A nanobody against a Rickettsiales acylphosphatase

The target is acylphosphatase from an unclassified member of the Rickettsiales; the chain used may be one domain of it.

Target sequence: MIRKRRNLKCTIFGKVQGVGFRAWVRKNAIKKNIYGWVMNNENGTVELEANGNDYELEGFLDDLKKGSFFSTVKKVEYKYIKFRKLDNFKIVTN

Starting nanobody, with residues counted straight along the chain: QVQLVESGGGLVQPGGSLRLSCAASGFTFSKYAGYWVRQAPGKGPEWLSHMSDDGSETKYTDSVKGRFTISRDNAKNTLYLQMNSLKPDDTAVYYCVADGPGPNGLIYWGQGTQVTVSS

The two are predicted to dock like this:
């Protein structure tokens, strides 16, 4: 059975910058075979794009909503977007 | 050149104590939250403790709460981990980590220091 891959764009609100959250996100993404990137936004949110199959992405979304031990996730806004190939999951900085 | 350099690891008997130090250089450590992370052989990294940039907030995982104490001296750009009542399960490489806020915030890791708890 071939699982089709989809792209997910998320914005994560809460105490999510300067708390190890981006590193935690990358580790979870790699474990679930998710490709993409994560970055800190100017407004204090964390933004990411993730590519995976439906099962992988659902698990990843659940992880994001719980957050890492040292973070506080108040809200995860997400939408599925047009498929595009993404590289191995990386942390992006300016 | 940015560095985080851990020291103070070693071999200790169960019930013993160690104090780890993490010296930061090449960036303004006083603007970064500090973390201690350990990794035992064959296991994933475990984030143990957090201290805010000004030292006003601390957190610990349940496995170390009451035994380990994180502290910092921003005048010396140094983060510490006092480890008491050590157990064989505490055997790991211990890393100092700094994670910065904002789109320019970087994540810095030290090279790690080995802690071995064995009779």

The structures, and every statement about stronger or weaker binding, come from a structure prediction model's view of the interface; nothing here was measured in a laboratory.

Round 1. The first change is G105P, in the binder's third loop (CDR3). The current lead is the starting design, and the model cannot place it on the target with any certainty, so no contact can be assigned to G105. With proline there, the modelled interaction gets weaker, and the starting design remains the lead. The variant has no trustworthy placement either. Proline is more rigid than glycine, but without reliable contacts on either side, the structures do not explain the drop.

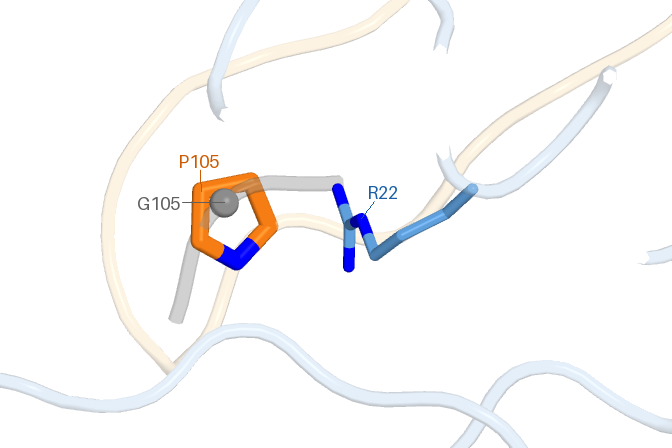
Close-up of G105P beside the target's R22, with the old side chain in gray, the new one in orange and the target's residues in blue. These views use one predicted model apiece and draw its polar contacts as dashes; the discussion ignores those that don't recur across predictions.

Round 2. D99L replaces an acidic residue in CDR3 with a greasy one of similar size. D99's partners are unknown, because the lead still lacks a dependable pose. The modelled interaction gets weaker, so the change is dropped. L99 has no dependable contacts to examine, and the cause stays open. What is certain is the chemistry removed: a negative charge that could have paired with something positive.

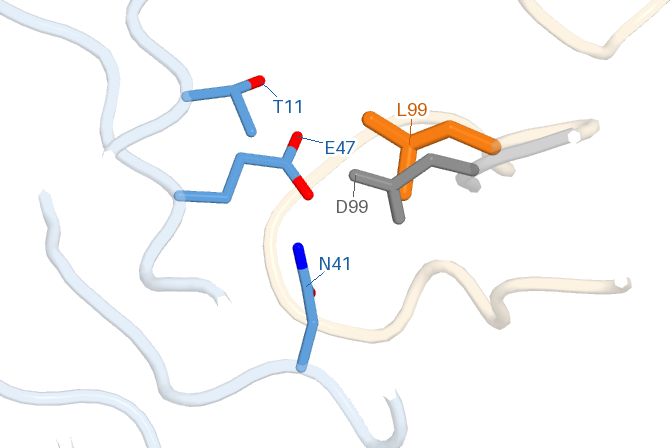
Close-up of D99L, with the old binder laid onto the new pose, near the target's T11, N41 and E47.

Round 3. The same position is changed to a different greasy residue, D99I, whose side chain branches close to the backbone. The starting design is still the current lead, and D99's contacts are still undefined. Isoleucine also makes the modelled interaction weaker, and D99 stays. No reliable contacts appear for I99. Two uncharged, water-avoiding side chains have now scored below aspartate, which hints that the acid matters, though no partner for it can yet be named.

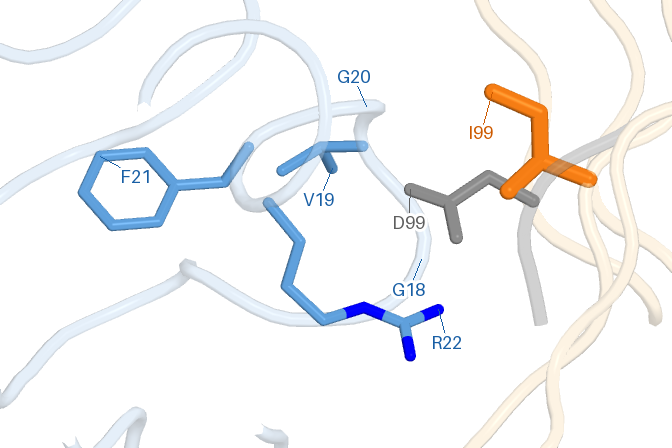
Close-up of D99I with the target's G18, V19, G20, F21 and R22.

Round 4. P101Y puts a large aromatic side chain where CDR3 had a compact proline. As before, the lead's uncertain placement leaves P101 without identifiable contacts. Here the modelled interaction gets far stronger, and P101Y becomes the current lead. The model now settles on a pose, in which Y101 rests against the target's Q17 and G18. A likely reason is that tyrosine's broad ring offers this loop a surface that proline lacks.

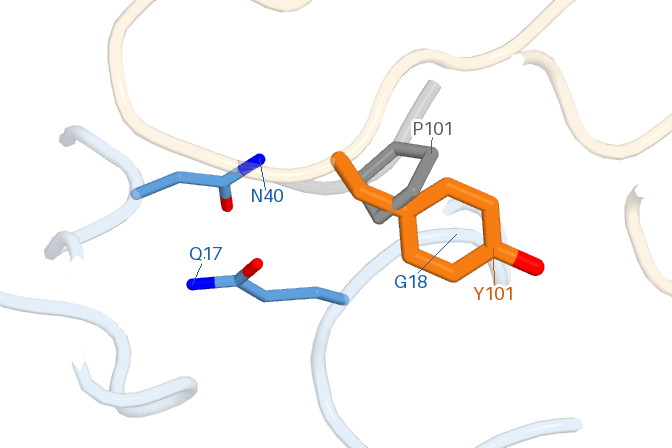
Close-up of P101Y with the target's Q17, G18 and N40.

Round 5. With a pose to read, D99Y can be judged against real contacts. In the lead, D99 sits against the target's G18, its side chain hydrogen-bonds to the backbone of V19 and G20, and it forms a salt bridge with R22. Swapping in tyrosine leaves the modelled interaction far weaker, and the lead stands. The model loses its confident placement altogether, so Y99 has no contacts to report. Tyrosine carries no negative charge to pair with R22, which probably accounts for much of the loss.

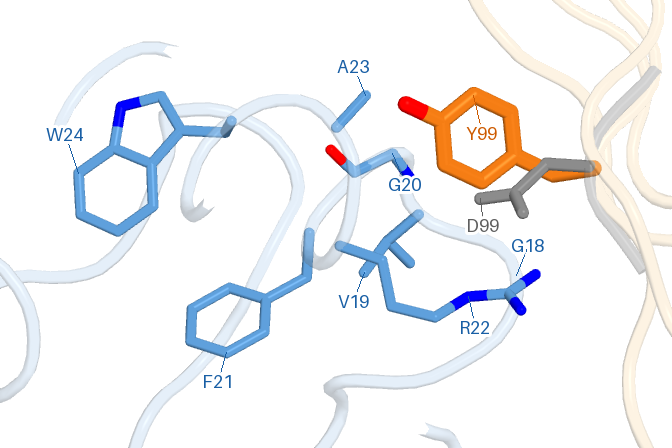
Close-up of D99Y, laid onto the earlier design's pose, with the target's G18, V19, G20, F21, R22, A23 and W24.

Round 6. P103G trims a CDR3 side chain down to nothing. P103 lies against the target's N41 and E42, and its backbone hydrogen-bonds with the backbone of N94. The modelled interaction gets weaker, and P103 is kept. G103 holds on to the bond with N94 and adds a backbone hydrogen bond to E42, but the packing against N41 and E42 is gone. Glycine has no side chain to supply it, and that is the probable cost.

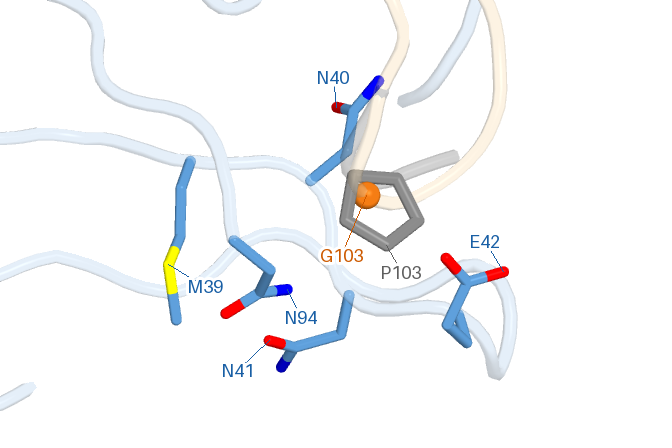
Close-up of P103G with the target's M39, N40, N41, E42 and N94.

Round 7. Three changes arrive together: Y35T in the first loop (CDR1), and G102Q and L106Q in CDR3. In the lead, Y35's side chain hydrogen-bonds to the backbone of G18, V19 and G20 and packs against V19, G20 and F70. G102 uses its own backbone to hydrogen-bond with Q17 and N40, while L106 leans on T93. As a set, the changes make the modelled interaction stronger, and all three join the current lead.

T35 now only grazes F70. Q102 keeps the backbone bonds and adds side-chain contact with E42, including a hydrogen bond to its backbone; Q106 still packs on T93 and also hydrogen-bonds to it. Elsewhere, H50 loses its bond to the backbone of G18, and D99 loses its bond to the backbone of V19. The polar glutamines may be repaying what T35 gives up, but the round cannot divide the gain among the three.

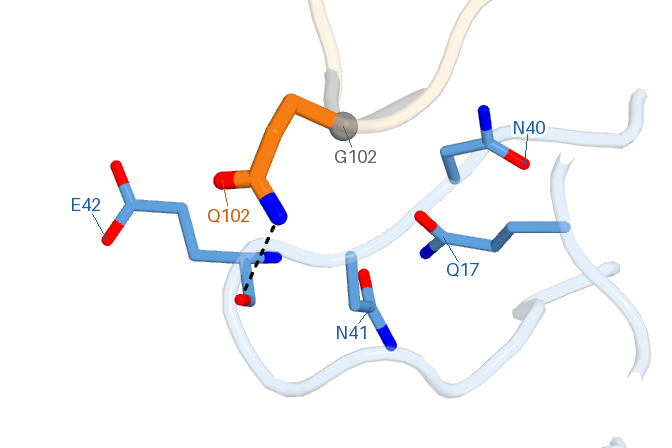
Close-up of G102Q with the target's Q17, N40, N41 and E42.

Round 8. Y101S tests the tyrosine brought in by round 4. Y101 packs on the target's Q17 and G18. Serine gives a weaker modelled interaction, so Y101 remains. S101 makes only slight contact with Q17, G18 and N40. Serine is small and has no ring, so the simplest reading is that lost contact surface weakens this part of the interface.

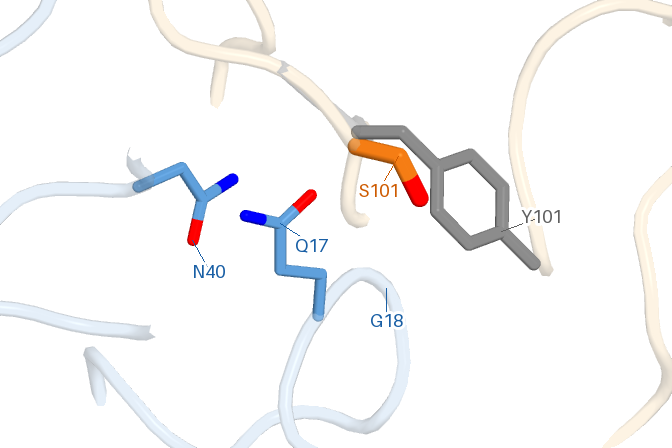
Close-up of Y101S with the target's Q17, G18 and N40.

Round 9. A33K places a long, positively charged side chain in CDR1, where the small A33 sits against the target's G18. The modelled interaction gets far weaker, and A33 stays in the lead. K33 packs on V19 instead of G18. W47 picks up contact with G20, but the salt bridge between the binder's E57 and the target's K15 disappears. Lysine's size and charge are probably a poor match for a spot that alanine fills neatly.

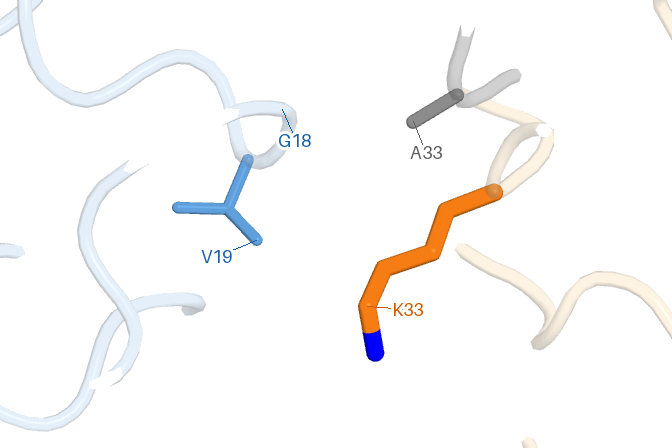
Close-up of A33K with the target's G18 and V19.

Round 10. This round combines T35Y in CDR1 with Y101P and Q106G in CDR3. In the current lead, T35 just brushes F70, Y101 packs on Q17 and G18, and Q106 both packs on and hydrogen-bonds to T93. Together the changes leave the modelled interaction far weaker, and none is carried forward. The confident pose vanishes, so the new residues have no contacts to compare. Losing the aromatic ring at 101 is a plausible contributor, but the three effects cannot be separated.

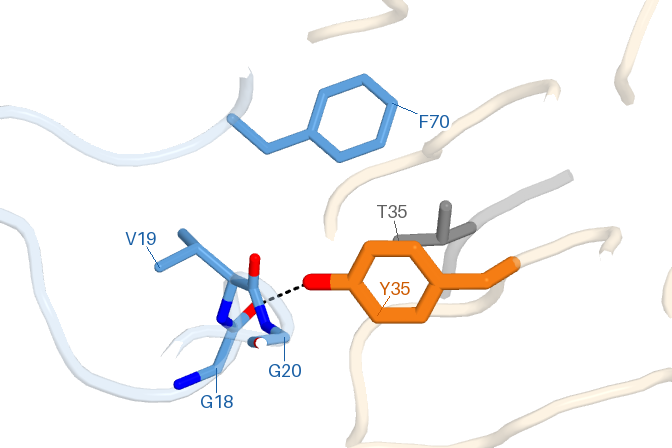
Close-up of T35Y with the target's G18, V19, G20 and F70.

Round 11. Three CDR3 positions change: D99E, P103R and G105R. D99 packs on G18, hydrogen-bonds to the backbone of G20 and pairs with R22; P103 packs on N41 and E42 and shares a backbone bond with N94; G105's backbone bonds to R22. The modelled interaction gets weaker, and the lead is unchanged.

Yet many contacts look healthy. E99 keeps the salt bridge with R22, R103 forms one with E42, and R105 packs on M39 and T93 while its side chain bonds to the backbone of N40 and N94. On the other side, R103 loses the N41 packing and the N94 bond, T61 loses its contact with F69, and backbone bonds from G100 to R22 and from Q102 to N40 are lost. The contacts do not settle why the total falls. Added charge pairs, evidently, do not guarantee a better prediction.

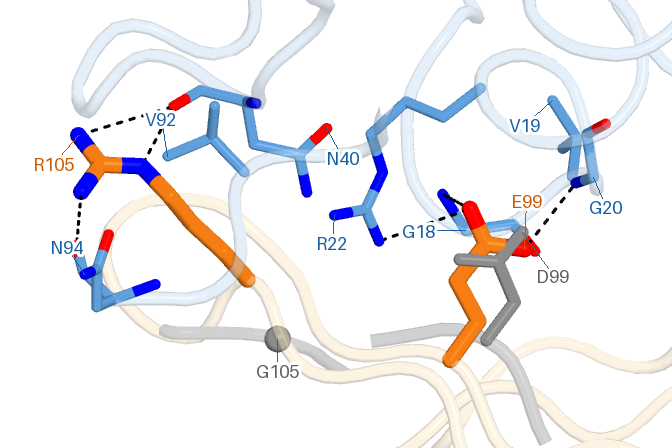
Close-up of D99E and G105R with the target's G18, V19, G20, R22, N40, V92 and N94.

Round 12. The set is D99N, G100F and N104P, all in CDR3. D99 has the G18, G20 and R22 contacts just described, G100's backbone hydrogen-bonds to R22 and N40, and N104 only skims N94. The modelled interaction gets far weaker, and the lead holds. No confident pose survives to show what the new residues do. Asparagine resembles aspartate in size but lacks its charge, so a lost pairing with R22 may well contribute; the shares of F100 and P104 are unknown.

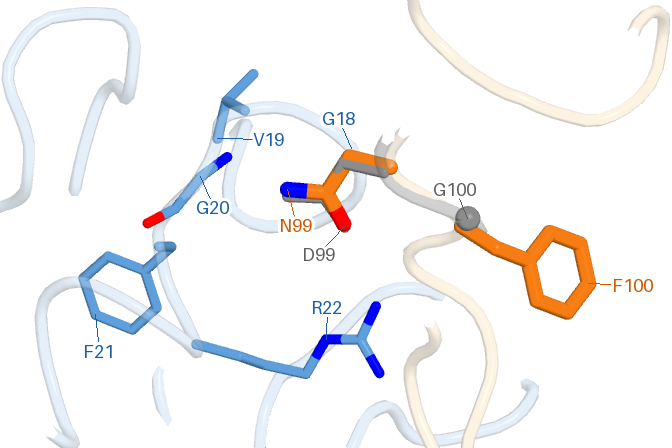
Close-up of D99N and G100F, laid onto the earlier design's pose, with the target's G18, V19, G20, F21 and R22.

Round 13. Attention moves partly to the second loop (CDR2), with E57S and K59R, joined by G105Q in CDR3. E57 forms a salt bridge with the target's K15, K59 packs on F70 and hydrogen-bonds to its backbone, and G105's backbone bonds to R22. The trio makes the modelled interaction weaker, and it is set aside.

S57 has no lasting contact with the target, R59 keeps only the packing on F70, and Q105 retains its backbone bond. W47, H50 and D99 gain contacts with G20, G18 and V19, while G100 loses its bond to R22 and Q102 loses its bonds to Q17 and E42. Serine has no charge to offer K15, a likely part of the cost, though the round does not isolate it.

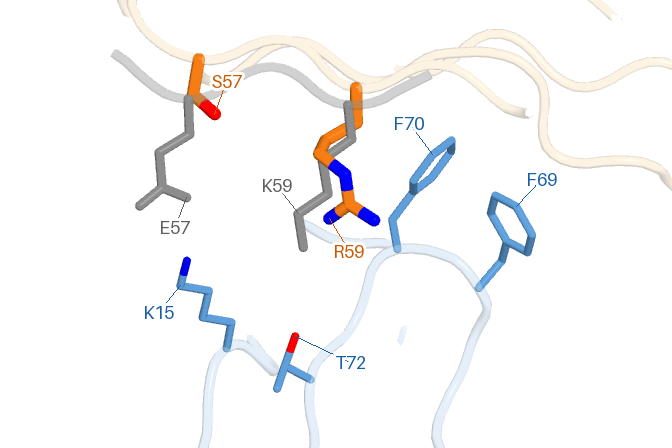
Close-up of K59R and E57S with the target's K15, F69, F70 and T72.

Round 14. N104Q lengthens a polar CDR3 side chain by one carbon. N104 does no more than touch the target's N94 lightly. This time the modelled interaction is essentially unchanged, and the current lead keeps N104. Q104 touches N94 just as lightly. The two side chains share the same chemistry, and a position with so little contact probably has little to gain or lose from such a swap.

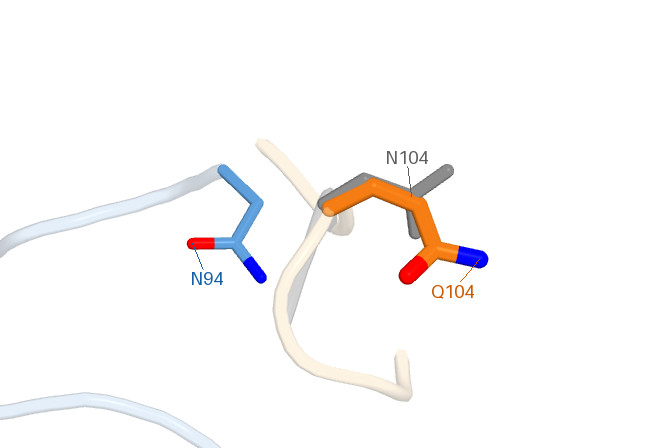
Close-up of N104Q with the target's N94.

Round 15. A33G in CDR1 is combined with Y101P and N104S in CDR3. A33 packs on G18, Y101 on Q17 and G18, and N104 has its faint contact with N94. The modelled interaction gets weaker, and the lead survives. G33 now merely grazes G18, P101 has slight contact with Q17 and N40, and S104 behaves much like N104. D99 gains packing on G20 and a bond to the backbone of V19, but not enough to compensate. Smaller side chains at 33 and 101 leave less surface in contact, a probable cause that cannot be pinned on either one.

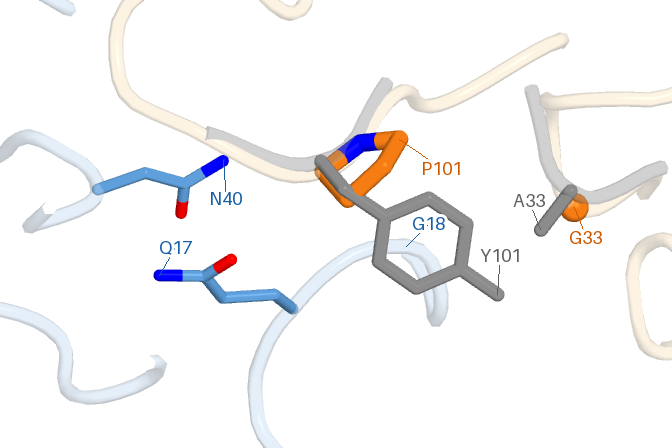
Close-up of Y101P and A33G with the target's Q17, G18 and N40.

Round 16. Y101V asks whether a greasy side chain without a ring can do the work at 101. The lead's Y101 packs on Q17 and G18. With valine the modelled interaction gets weaker, so tyrosine stays. V101 still packs on Q17 but no longer on G18, even as W47 gains contact with G20 and D99 bonds to the backbone of V19. Water-avoiding character alone seems not to be enough here; the larger aromatic ring is the likelier asset.

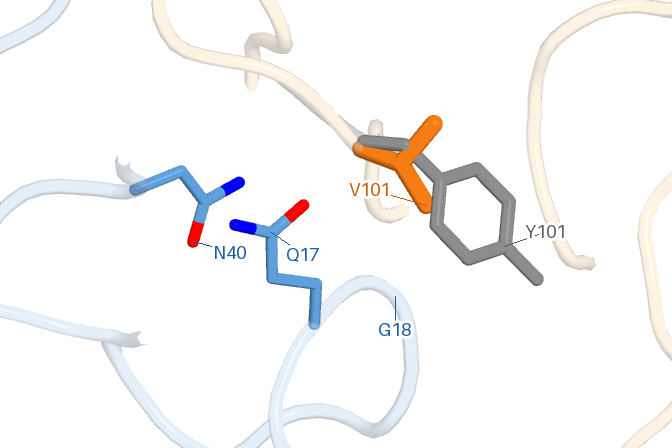
Close-up of Y101V with the target's Q17, G18 and N40.

Round 17. The changes are Y101S, G105S and I107L, all in CDR3. Y101 packs on Q17 and G18, G105's backbone bonds to R22, and I107 packs on R22. The modelled interaction gets far weaker, and all three are left behind. S101 packs on Q17 alone, S105 keeps the backbone bond, and L107 shifts to A23 and I91. Q102 loses its contacts with E42 and its bond to Q17, while P45 gains contact with K27 and D99 with V19 and G20. Y101S was also weaker alone, so it probably contributes, but the size of this drop remains unexplained.

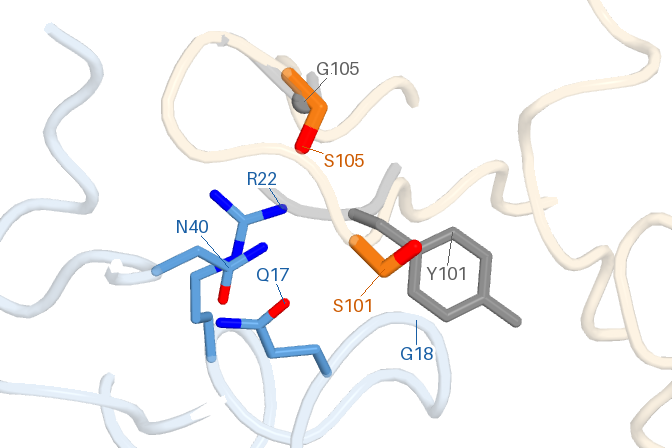
Close-up of Y101S and G105S with the target's Q17, G18, R22 and N40.

Round 18. D99R, Y101Q and Q102N change three CDR3 neighbors. D99 pairs with R22 and also contacts G18 and G20; Y101 packs on Q17 and G18; Q102's backbone bonds to Q17 and N40, and its side chain reaches E42. The modelled interaction gets far weaker, and the lead is retained. The confident pose is lost, so no new contacts can be read. R99 would bring a positive charge toward the target's positive R22, a probable source of trouble, though the other two changes may share the blame.

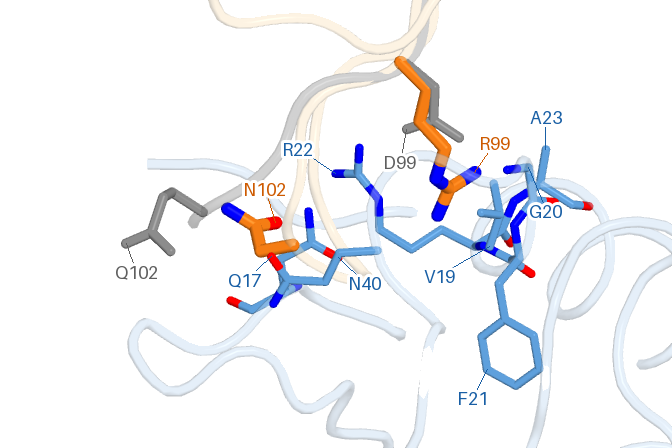
Close-up of D99R and Q102N, laid onto the earlier design's pose, with the target's Q17, V19, G20, F21, R22, A23 and N40.

Round 19. T35F returns to CDR1, where T35 barely meets the target's F70. Phenylalanine makes the modelled interaction stronger, and T35F enters the lead. F35 packs on V19, G20 and F70. Around it, W47 gains contact with A23, H50 bonds to the backbone of G18, and K59 bonds to the backbone of F69. An aromatic, water-avoiding side chain probably suits this patch better than small, polar threonine. Because this change was made alone, the gain belongs to it.

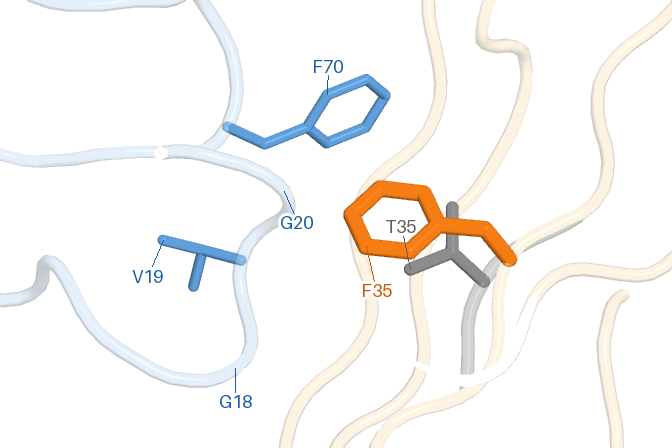
Close-up of T35F with the target's G18, V19, G20 and F70.

The best design overall is therefore the one from round 19, which differs from the start by Y35F, P101Y, G102Q and L106Q. Its modelled interaction is far stronger than the starting design's, and the model places it with confidence.

Final nanobody: QVQLVESGGGLVQPGGSLRLSCAASGFTFSKYAGFWVRQAPGKGPEWLSHMSDDGSETKYTDSVKGRFTISRDNAKNTLYLQMNSLKPDDTAVYYCVADGYQPNGQIYWGQGTQVTVSS

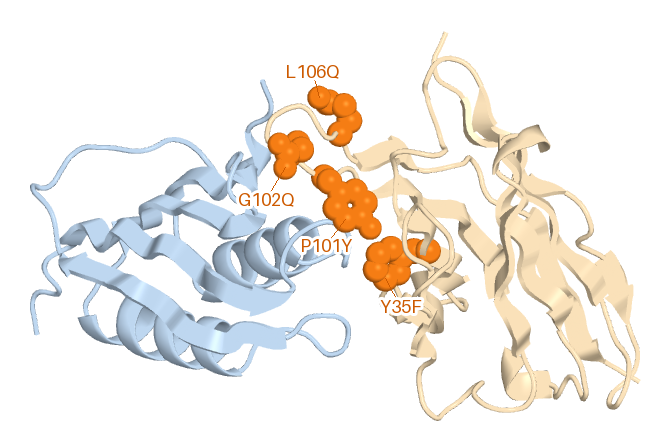
The whole final complex, with the target in pale blue, the binder in pale orange and the side chains that differ from the start as orange spheres.

What this target wants from a binder

The predictions favor a binder whose CDR3 grips the target's stretch from Q17 to R22, with CDR1 and CDR2 covering the neighboring surface around F69 and F70.

Position 99 calls for an acid. Aspartate pairs with R22 and bonds to the nearby backbone; leucine, isoleucine and tyrosine each weaken the prediction on their own. Asparagine and arginine appear only in weaker combinations. Glutamate preserves the salt bridge, but it too was tried only in a weaker set, so its own merit is unknown.

Position 101 favors tyrosine, which lies on Q17 and G18. Serine and valine are each weaker alone. Proline gives way to tyrosine in round 4, and it does no better in later combinations. Glutamine was never tested by itself.

Position 35 favors a large aromatic over threonine. Phenylalanine proves this directly within the model, but it was never compared with the original tyrosine in an otherwise identical binder. Position 33, close by, wants something small: alanine fits against G18, lysine is strongly disfavored, and glycine is unresolved because it came with other changes.

Proline at 103 is worth keeping for its packing on N41 and E42, since glycine is weaker alone. Glutamines at 102 and 106 give polar contacts to E42 and T93 and belong to a set that improved, although their separate value is unproven. Glycine at 105 is the safest choice so far: proline is weaker alone, and every other replacement came in a weaker set. Position 104 tolerates glutamine and offers little leverage.

In CDR2, E57 opposite K15 and K59 against F69 and F70 make sensible contacts, but their replacements were tested only together, so keeping them is a cautious choice.

The things to avoid are losing the negative charge at 99, shrinking the side chain at 101, and placing a long charged residue at 33. It is also unwise to judge a change by its new contacts alone: round 11 adds attractive ones and still comes out weaker in the model.